User: A binder for this phage head completion protein has to cover a mixed surface, with greasy and aromatic side chains among polar groups that need partners once water is displaced. How do mutations in a 94-residue minibinder cope with that?

Target: MSAIIRNFKPYTLQKRTKKQNKSGQWVYDWEDVKTIDIAIYPANYTILTSANQKYAESTNTGLTPEKDIKAEINRIYVNDNEVYEITFSNPIGKFTQLYLKQVIFNG

Starting binder: LSLNDKNKILLRRARLSANWGLEAVITLSRVGDKYEVYVDQKYYDEDGKPRTIIAAAIKDTKEEADRVMDGQIDFYVLLMGEDLEMDEQKDLNQ

Predicted starting complex, target first:
């Protein structure tokens, strides 16, 4: 078995939720949804689509069997100092193709 | 580097396809003093209408670009699975 087949690793899928604070102002928070398997690859990409030109920077691509992933509401949690924001989510075949941007919170 | 993109020199190409309608062409080219990895993905769903994704990465060295291209090949190998057909050409225009 090659190292390529072992690229799937578990990550926490999170969703953005909207809550009112005590002052009545809407704020956003991230809640855990479930653990999903993702194979993540390097890919500092700019994405262009044929329907519309859309420039989106990503640091990685990912592949997961999870189907209900939306860029506008989900992100991938790695640990307290590291997440992947989802730039684009594209269901294809048995998988979901992800374009990801790694965000590191401290140096 | 000139003001147009005609100064690209192709160094590697991988063509990958699966019989359920996914195609990807990945090229690594030298562009001036940089290296470009370019991905052209086409997906033909049950209706036969293609959905295209174009993506590109620019790297300072061929070694960095090779790592990106190798990773992208691995990505499509996993995605296409048992139905993969692949043709890869390396060391072009040396």
């Amino acid at each position: 078995m090659s190292a390529i087949i072992r690229n799937f690793k578990p990550y926490t899928l999170q969703k953005r939720t909207k809550k009112q604070n005590k002052s009545g102002q809407w704020v956003y928070d991230w809640e855990d949804v479930k653990t999903i398997d993702i194979a993540i690859y390097p890919a500092n990409y700019t994405i262009l689509t044929s329907a519309n030109q859309k420039y989106a920077e990503s640091t990685n691509t990912g592949l997961t069997p999870e189907k209900d992933i939306k860029a506008e509401i989900n992100r991938i949690y790695v640990n307290d100092n590291e997440v992947y924001e989802i730039t684009f989510s594209n269901p294809i075949g048995k998988f979901t193709q992800l374009y990801l941007k790694q965000v590191i919170f401290n140096g | 580097l000139s003001l147009n993109d005609k100064n690209k020199i192709l160094l590697r190409r991988a063509r990958l396809s699966a019989n359920w309608g996914l195609e990807a062409v990945i090229t690594l080219s030298r562009v001036g003093d940089k290296y470009e990895v370019y991905v052209d993905q086409k997906y033909y769903d049950e209706d036969g209408k293609p959905r295209t994704i174009i993506a590109a990465a620019i790297k300072d060295t061929k070694e960095e670009a090779d790592r990106v291209m190798d990773g992208q090949i691995d990505f499509y190998v996993l995605l296409m699975g048992e139905d993969l057909e692949m043709d890869e050409q390396k060391d072009l225009n040396q």

Reply: All structures and binding effects here are computed, not measured. Initially, the binder's fourth strand pairs with the target's backbone at T46 and L48, while a binder helix lies across the target's Y41, T61 and L63. Each step mutates the current lead, the best binder so far.

User: Does the L79→R variant hold the target more tightly?

Reply: Seemingly not; its predicted grip loosens greatly. The helix leucine packs against the target's L63, I92 and F95. Arginine hydrogen-bonds to Q97 and the I92 backbone but loses F95, suggesting that polar bonds cannot replace this hydrophobic fit.

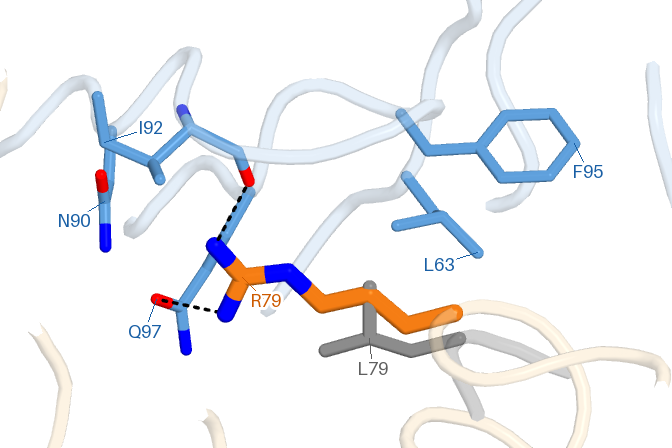
L79→R near target L63, I92, F95 and Q97, with the old side chain gray, the new one orange and target residues blue. Here and below, any dashes link polar atoms that lie close in one sampled model; only those that persist from model to model count as bonds in the text.

User: Does Q72→M reduce affinity?

Reply: Yes, it is predicted to. This helix glutamine hydrogen-bonds to the target's Y45 and T61. Methionine cannot replace those bonds and only grazes target N44 and T46 in a shifted pose.

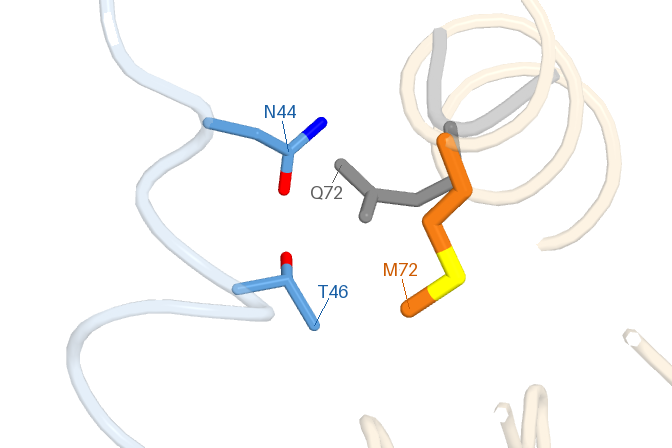
Q72→M near target N44 and T46, with the old binder laid onto the new pose.

User: Would V37→I with I54→F hurt binding?

Reply: No, likely no real effect. Either residue at 37, on the third strand, only brushes target Y45. On the fourth, F54 loses side-chain packing against target L48 but keeps the backbone bond, which may matter more.

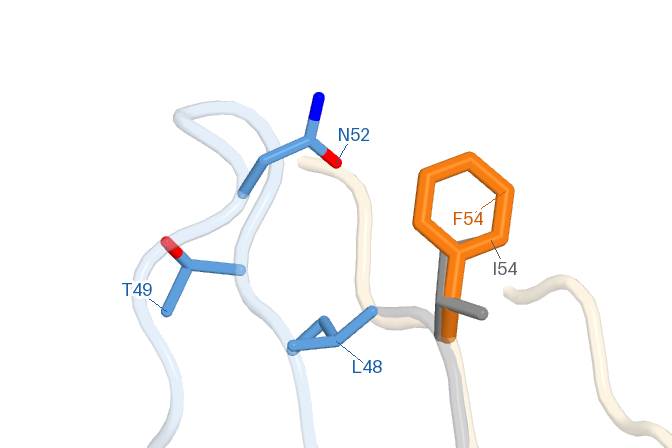
I54→F near target L48 and T49.

User: After V37→A, how well does it bind?

Reply: Probably far less well, and the pose is too uncertain to read. Valine's slight contact with target Y45 doesn't explain this. Perhaps the binder's sheet needs a branched side chain here, as valine and isoleucine provide.

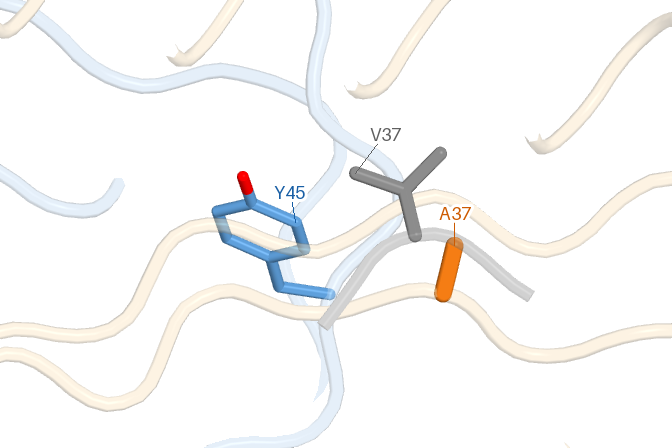
V37→A near target Y45, with the variant laid onto the earlier pose.

User: What is the expected effect of D74→W?

Reply: It is expected to diminish binding. The helix aspartate rests against target Y41, whereas tryptophan lies on target I4. The large ring may fit poorly beside Y41, and new strand contacts with target T49 and N90 don't compensate.

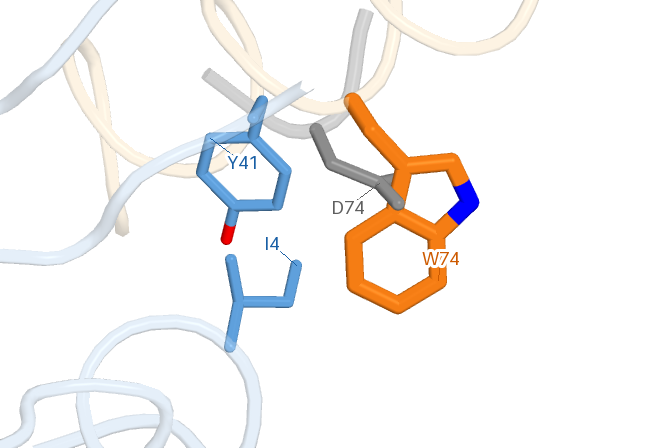
D74→W near target I4 and Y41.

User: Does Q41→N with L78→F tighten the hold?

Reply: Seemingly not; the predicted hold is much weaker. On the third strand, N41 keeps the bond to target Q97. On the helix, F78 adds target I4, I5 and F95 to leucine's F8 and L63, but binder F75 loses target Y41. Crowding is possible, though neither mutation is isolated.

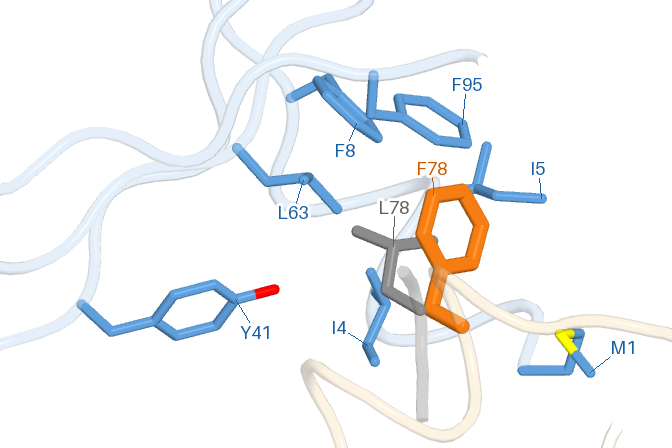
L78→F near target I4, I5, F8, L63 and F95.

User: Does A55→Y reduce affinity?

Reply: No, predicted affinity stays about the same. This fourth-strand alanine touches target Y45, and tyrosine also reaches I47 and Y99. There seems to be room for a ring, but no reward.

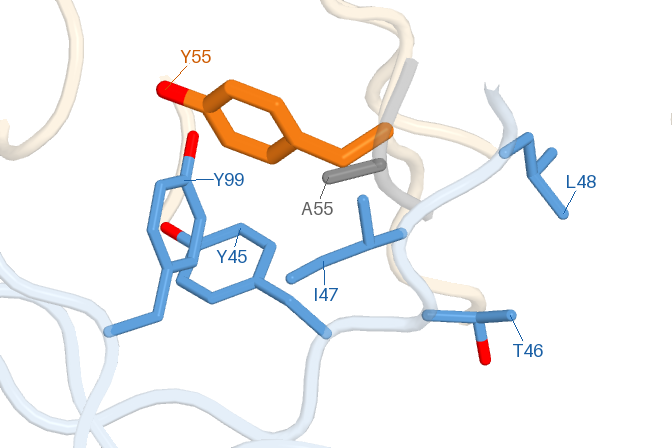
A55→Y near target Y45, I47 and Y99.

User: Would I54→W with A55→L hurt?

Reply: Yes, the pair is predicted to hurt. W54 gives up the backbone bond to target L48 and packs against Y45, I47 and Y99, while L55 trades Y45 packing for a backbone bond to target T46. This suggests the strand slips out of register, though either mutation could be responsible.

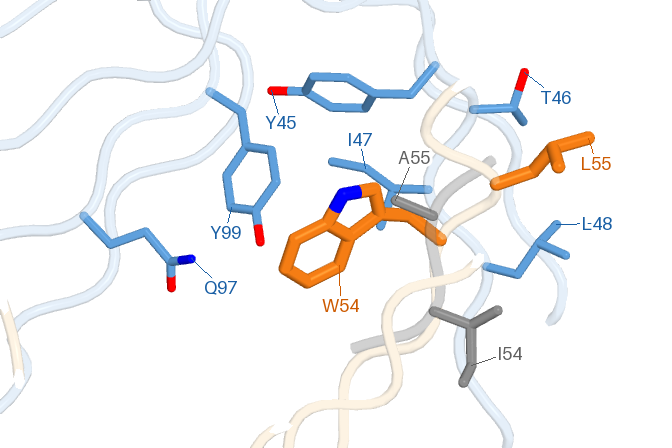
I54→W and A55→L near target Y45, T46, I47, L48 and Y99.

User: How well does it bind after D74→T with L84→G?

Reply: Probably better than before, and this becomes the current lead. Threonine keeps target Y41 and adds I4, plausibly because a small, uncharged side chain suits those neighbors. Position 84, on the fifth strand, has no stable target contact either way, but its contribution cannot be separated out.

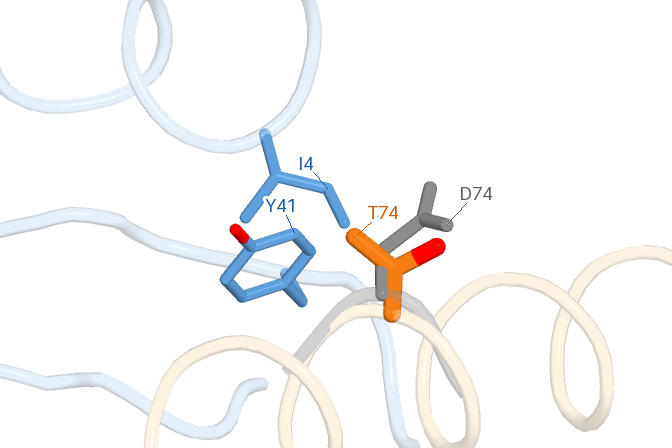
D74→T near target I4 and Y41.

User: What should T74→E do to that lead?

Reply: It is expected to diminish binding sharply. Glutamate loses target I4 and Y41, the pose shifts, and binder V39 and I53 lose their packing too. A long, charged side chain seems ill suited here.

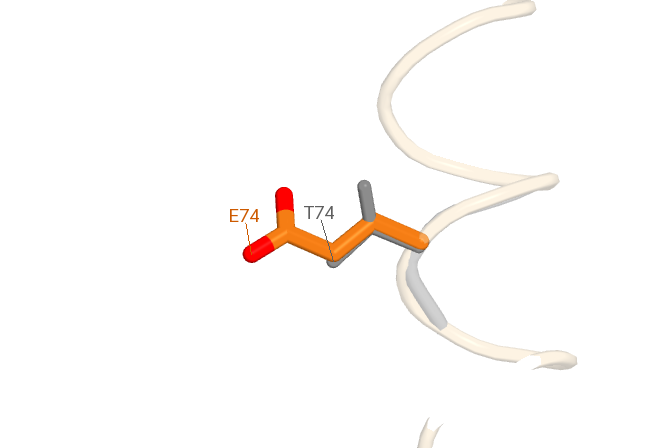
T74→E, with the old binder laid onto the new pose and no target residue close enough to draw.

User: Does A55→G strengthen the grip?

Reply: Seemingly not; the predicted grip stays similar. Glycine only skims target Y45, T46 and I47, where alanine packs against Y45. Together with the tyrosine result, this suggests the side chain contributes little.

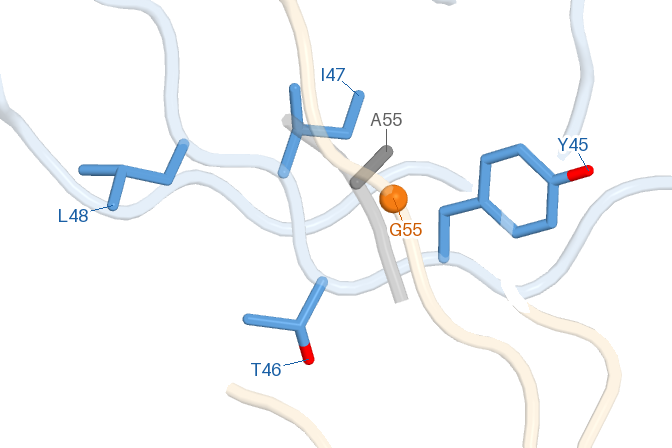
A55→G near target Y45, T46 and I47.

User: Does Y44→K reduce affinity?

Reply: No, it raises predicted affinity, and the mutation joins the current lead. Neither residue at this third-strand position contacts the target steadily, and binder I53 loses target Y99, so the contacts don't explain the gain.

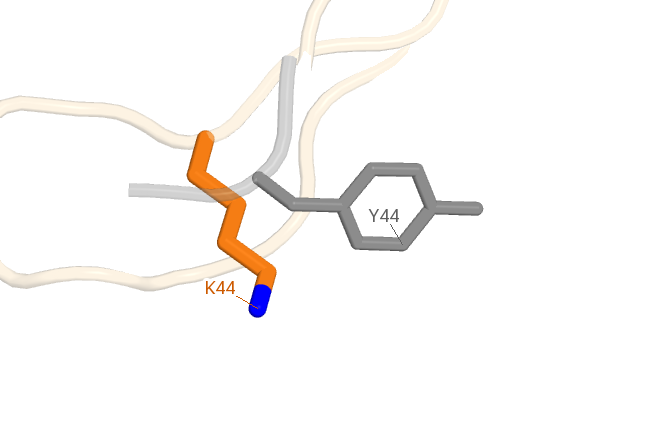
Y44→K, with no target residue close enough to draw.

User: Would L3→M hurt?

Reply: Yes, it's predicted to hurt. This loop leucine lightly brushes target L48, and methionine has no lasting contact. So small a loss hardly explains the result.

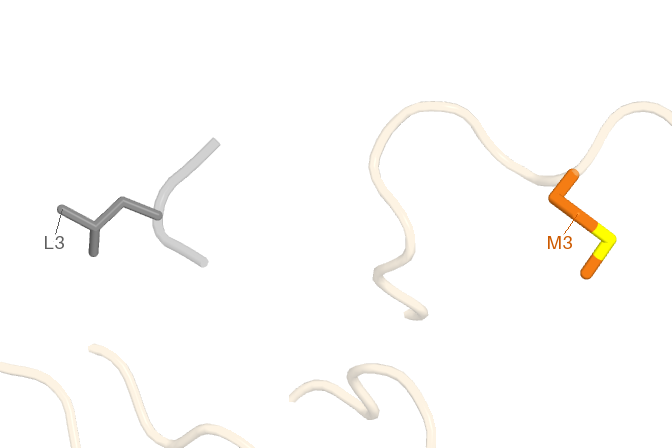
L3→M, with the old binder laid onto the new pose and no target residue close enough to draw.

User: How well does it bind after F75→R with V77→P?

Reply: Probably far less well. F75 covers target Y41, T61, G62, L63 and Q97, while arginine keeps only Y41. Proline loses valine's contact with target I4 and may distort the helix. Binder Q72 also loses its bond to target T61. Either mutation could do the damage.

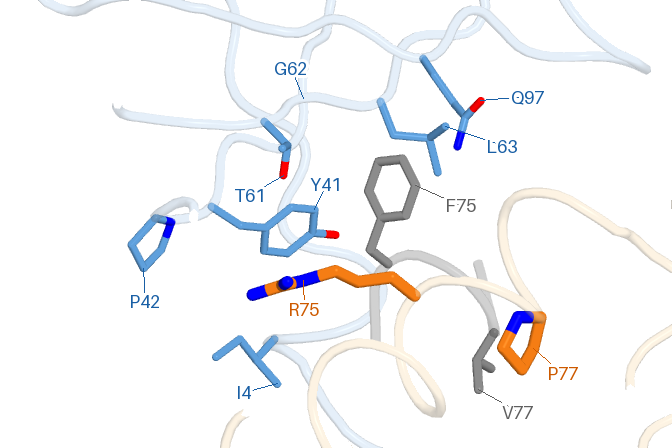
F75→R and V77→P near target I4, Y41, T61, L63 and Q97.

User: What is expected from Q72→F?

Reply: Greatly diminished binding is expected. In the current lead, glutamine hydrogen-bonds to the target's Y45, T61 and P42 backbone. Phenylalanine keeps only the packing against Y45. As with methionine, a nonpolar replacement apparently leaves those groups unsatisfied.

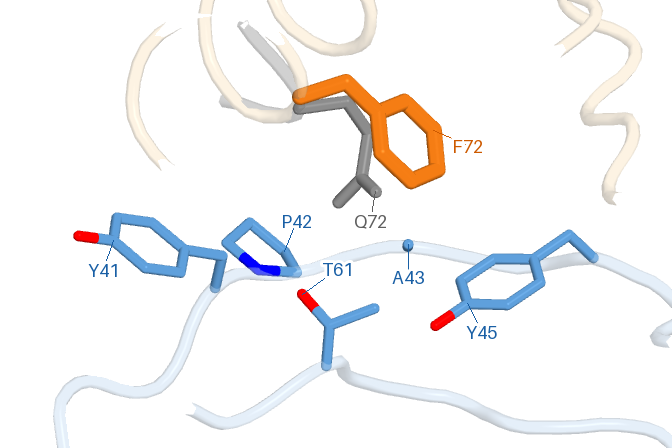
Q72→F near target P42, Y45 and T61.

User: Does the E46→R variant hold on more tightly?

Reply: Seemingly not; its predicted grip is similar. Both side chains at this loop position just graze target P91, so charge here appears unimportant.

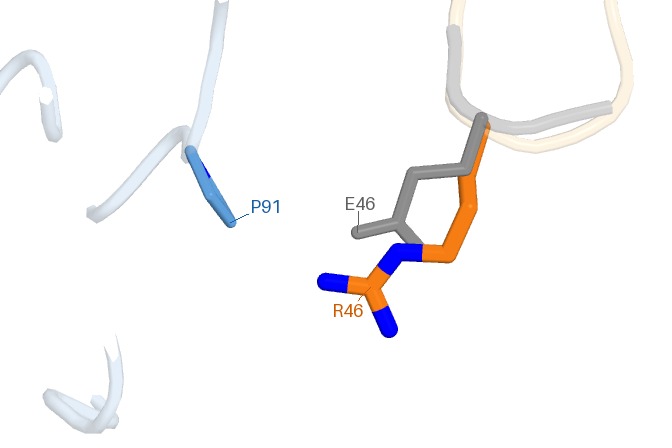
E46→R near target P91.

User: Does I54→V with L79→I reduce affinity?

Reply: Yes, the prediction is a reduction. V54 keeps both the backbone bond and the packing with target L48. I79 keeps target L63 but loses I92 and F95. That points to leucine's shape mattering, although the mutations aren't separated.

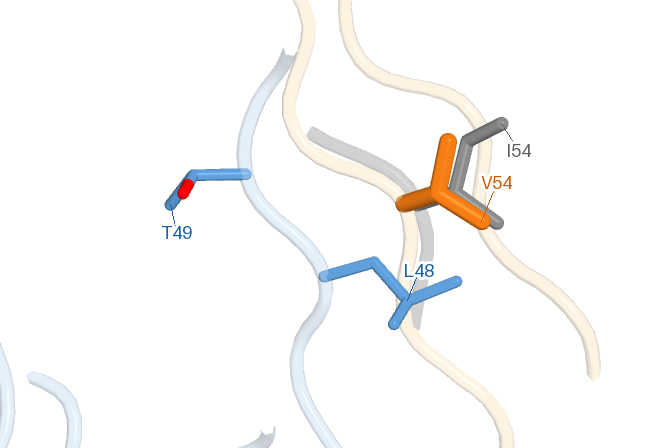
I54→V near target L48 and T49.

User: Would R51→I with I53→L hurt?

Reply: Yes, it's predicted to hurt badly. On the fourth strand, I51 skims target S50, F88 and N90, where arginine has no steady contact. L53 keeps target F88 and adds T49 and Y99, while binder Y43 loses target N90. These contacts don't readily explain so large a drop.

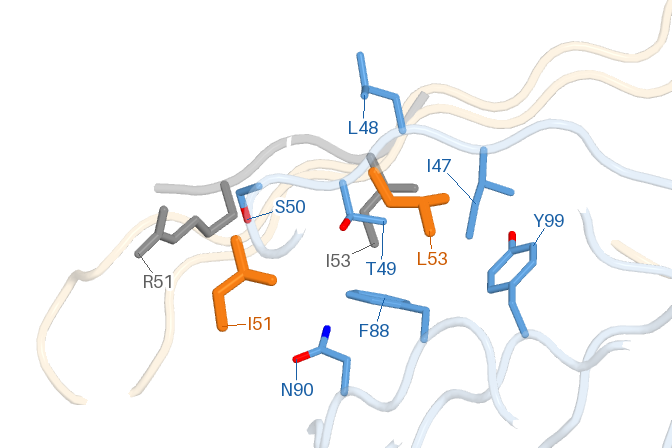
R51→I and I53→L near target T49, S50, F88, N90 and Y99.

User: Which design is best overall, and what does this target want?

Reply: The best carries D74→T, L84→G and Y44→K. It is predicted to bind far better than the start, with a confidently modelled interface.

Final binder: LSLNDKNKILLRRARLSANWGLEAVITLSRVGDKYEVYVDQKYKDEDGKPRTIIAAAIKDTKEEADRVMDGQITFYVLLMGEDGEMDEQKDLNQ

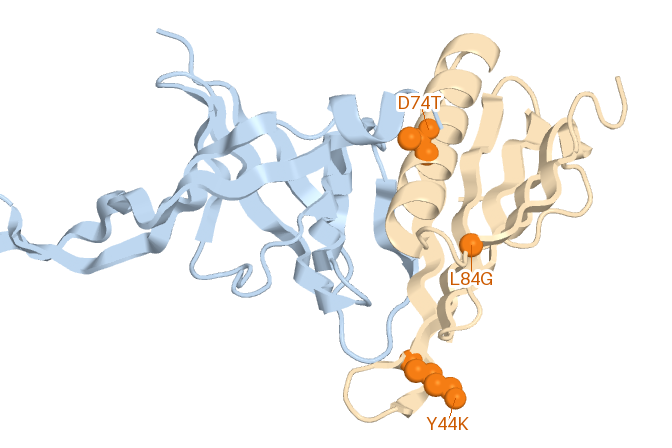
The final complex, with the target pale blue, the binder pale orange and side chains that differ from the start as orange spheres.

The predictions favor a strand whose positions 54 and 56 pair with the target's backbone at L48 and T46. Around it, binder V39 and A57 pack on target Y45, I53 on F88, and W20 and Y43 on I92, while binder Q41 and K59 hydrogen-bond to target Q97 and N44.

On the helix, they favor glutamine at 72 for the target's P42, Y45 and T61, and a compact residue such as threonine at 74 beside target Y41. They also favor keeping the aromatic F75 over target T61 to L63, and leucine at 79 against target L63, I92 and F95.

Binder positions 46 and 55 look tolerant, while K44 and a branched residue at 37 are favored despite little or no contact. The predictions argue against nonpolar residues at 72, long or bulky ones at 74, arginine at 79, and changes that disturb the strand pairing or helix. Extra contacts alone do not reliably improve predicted binding.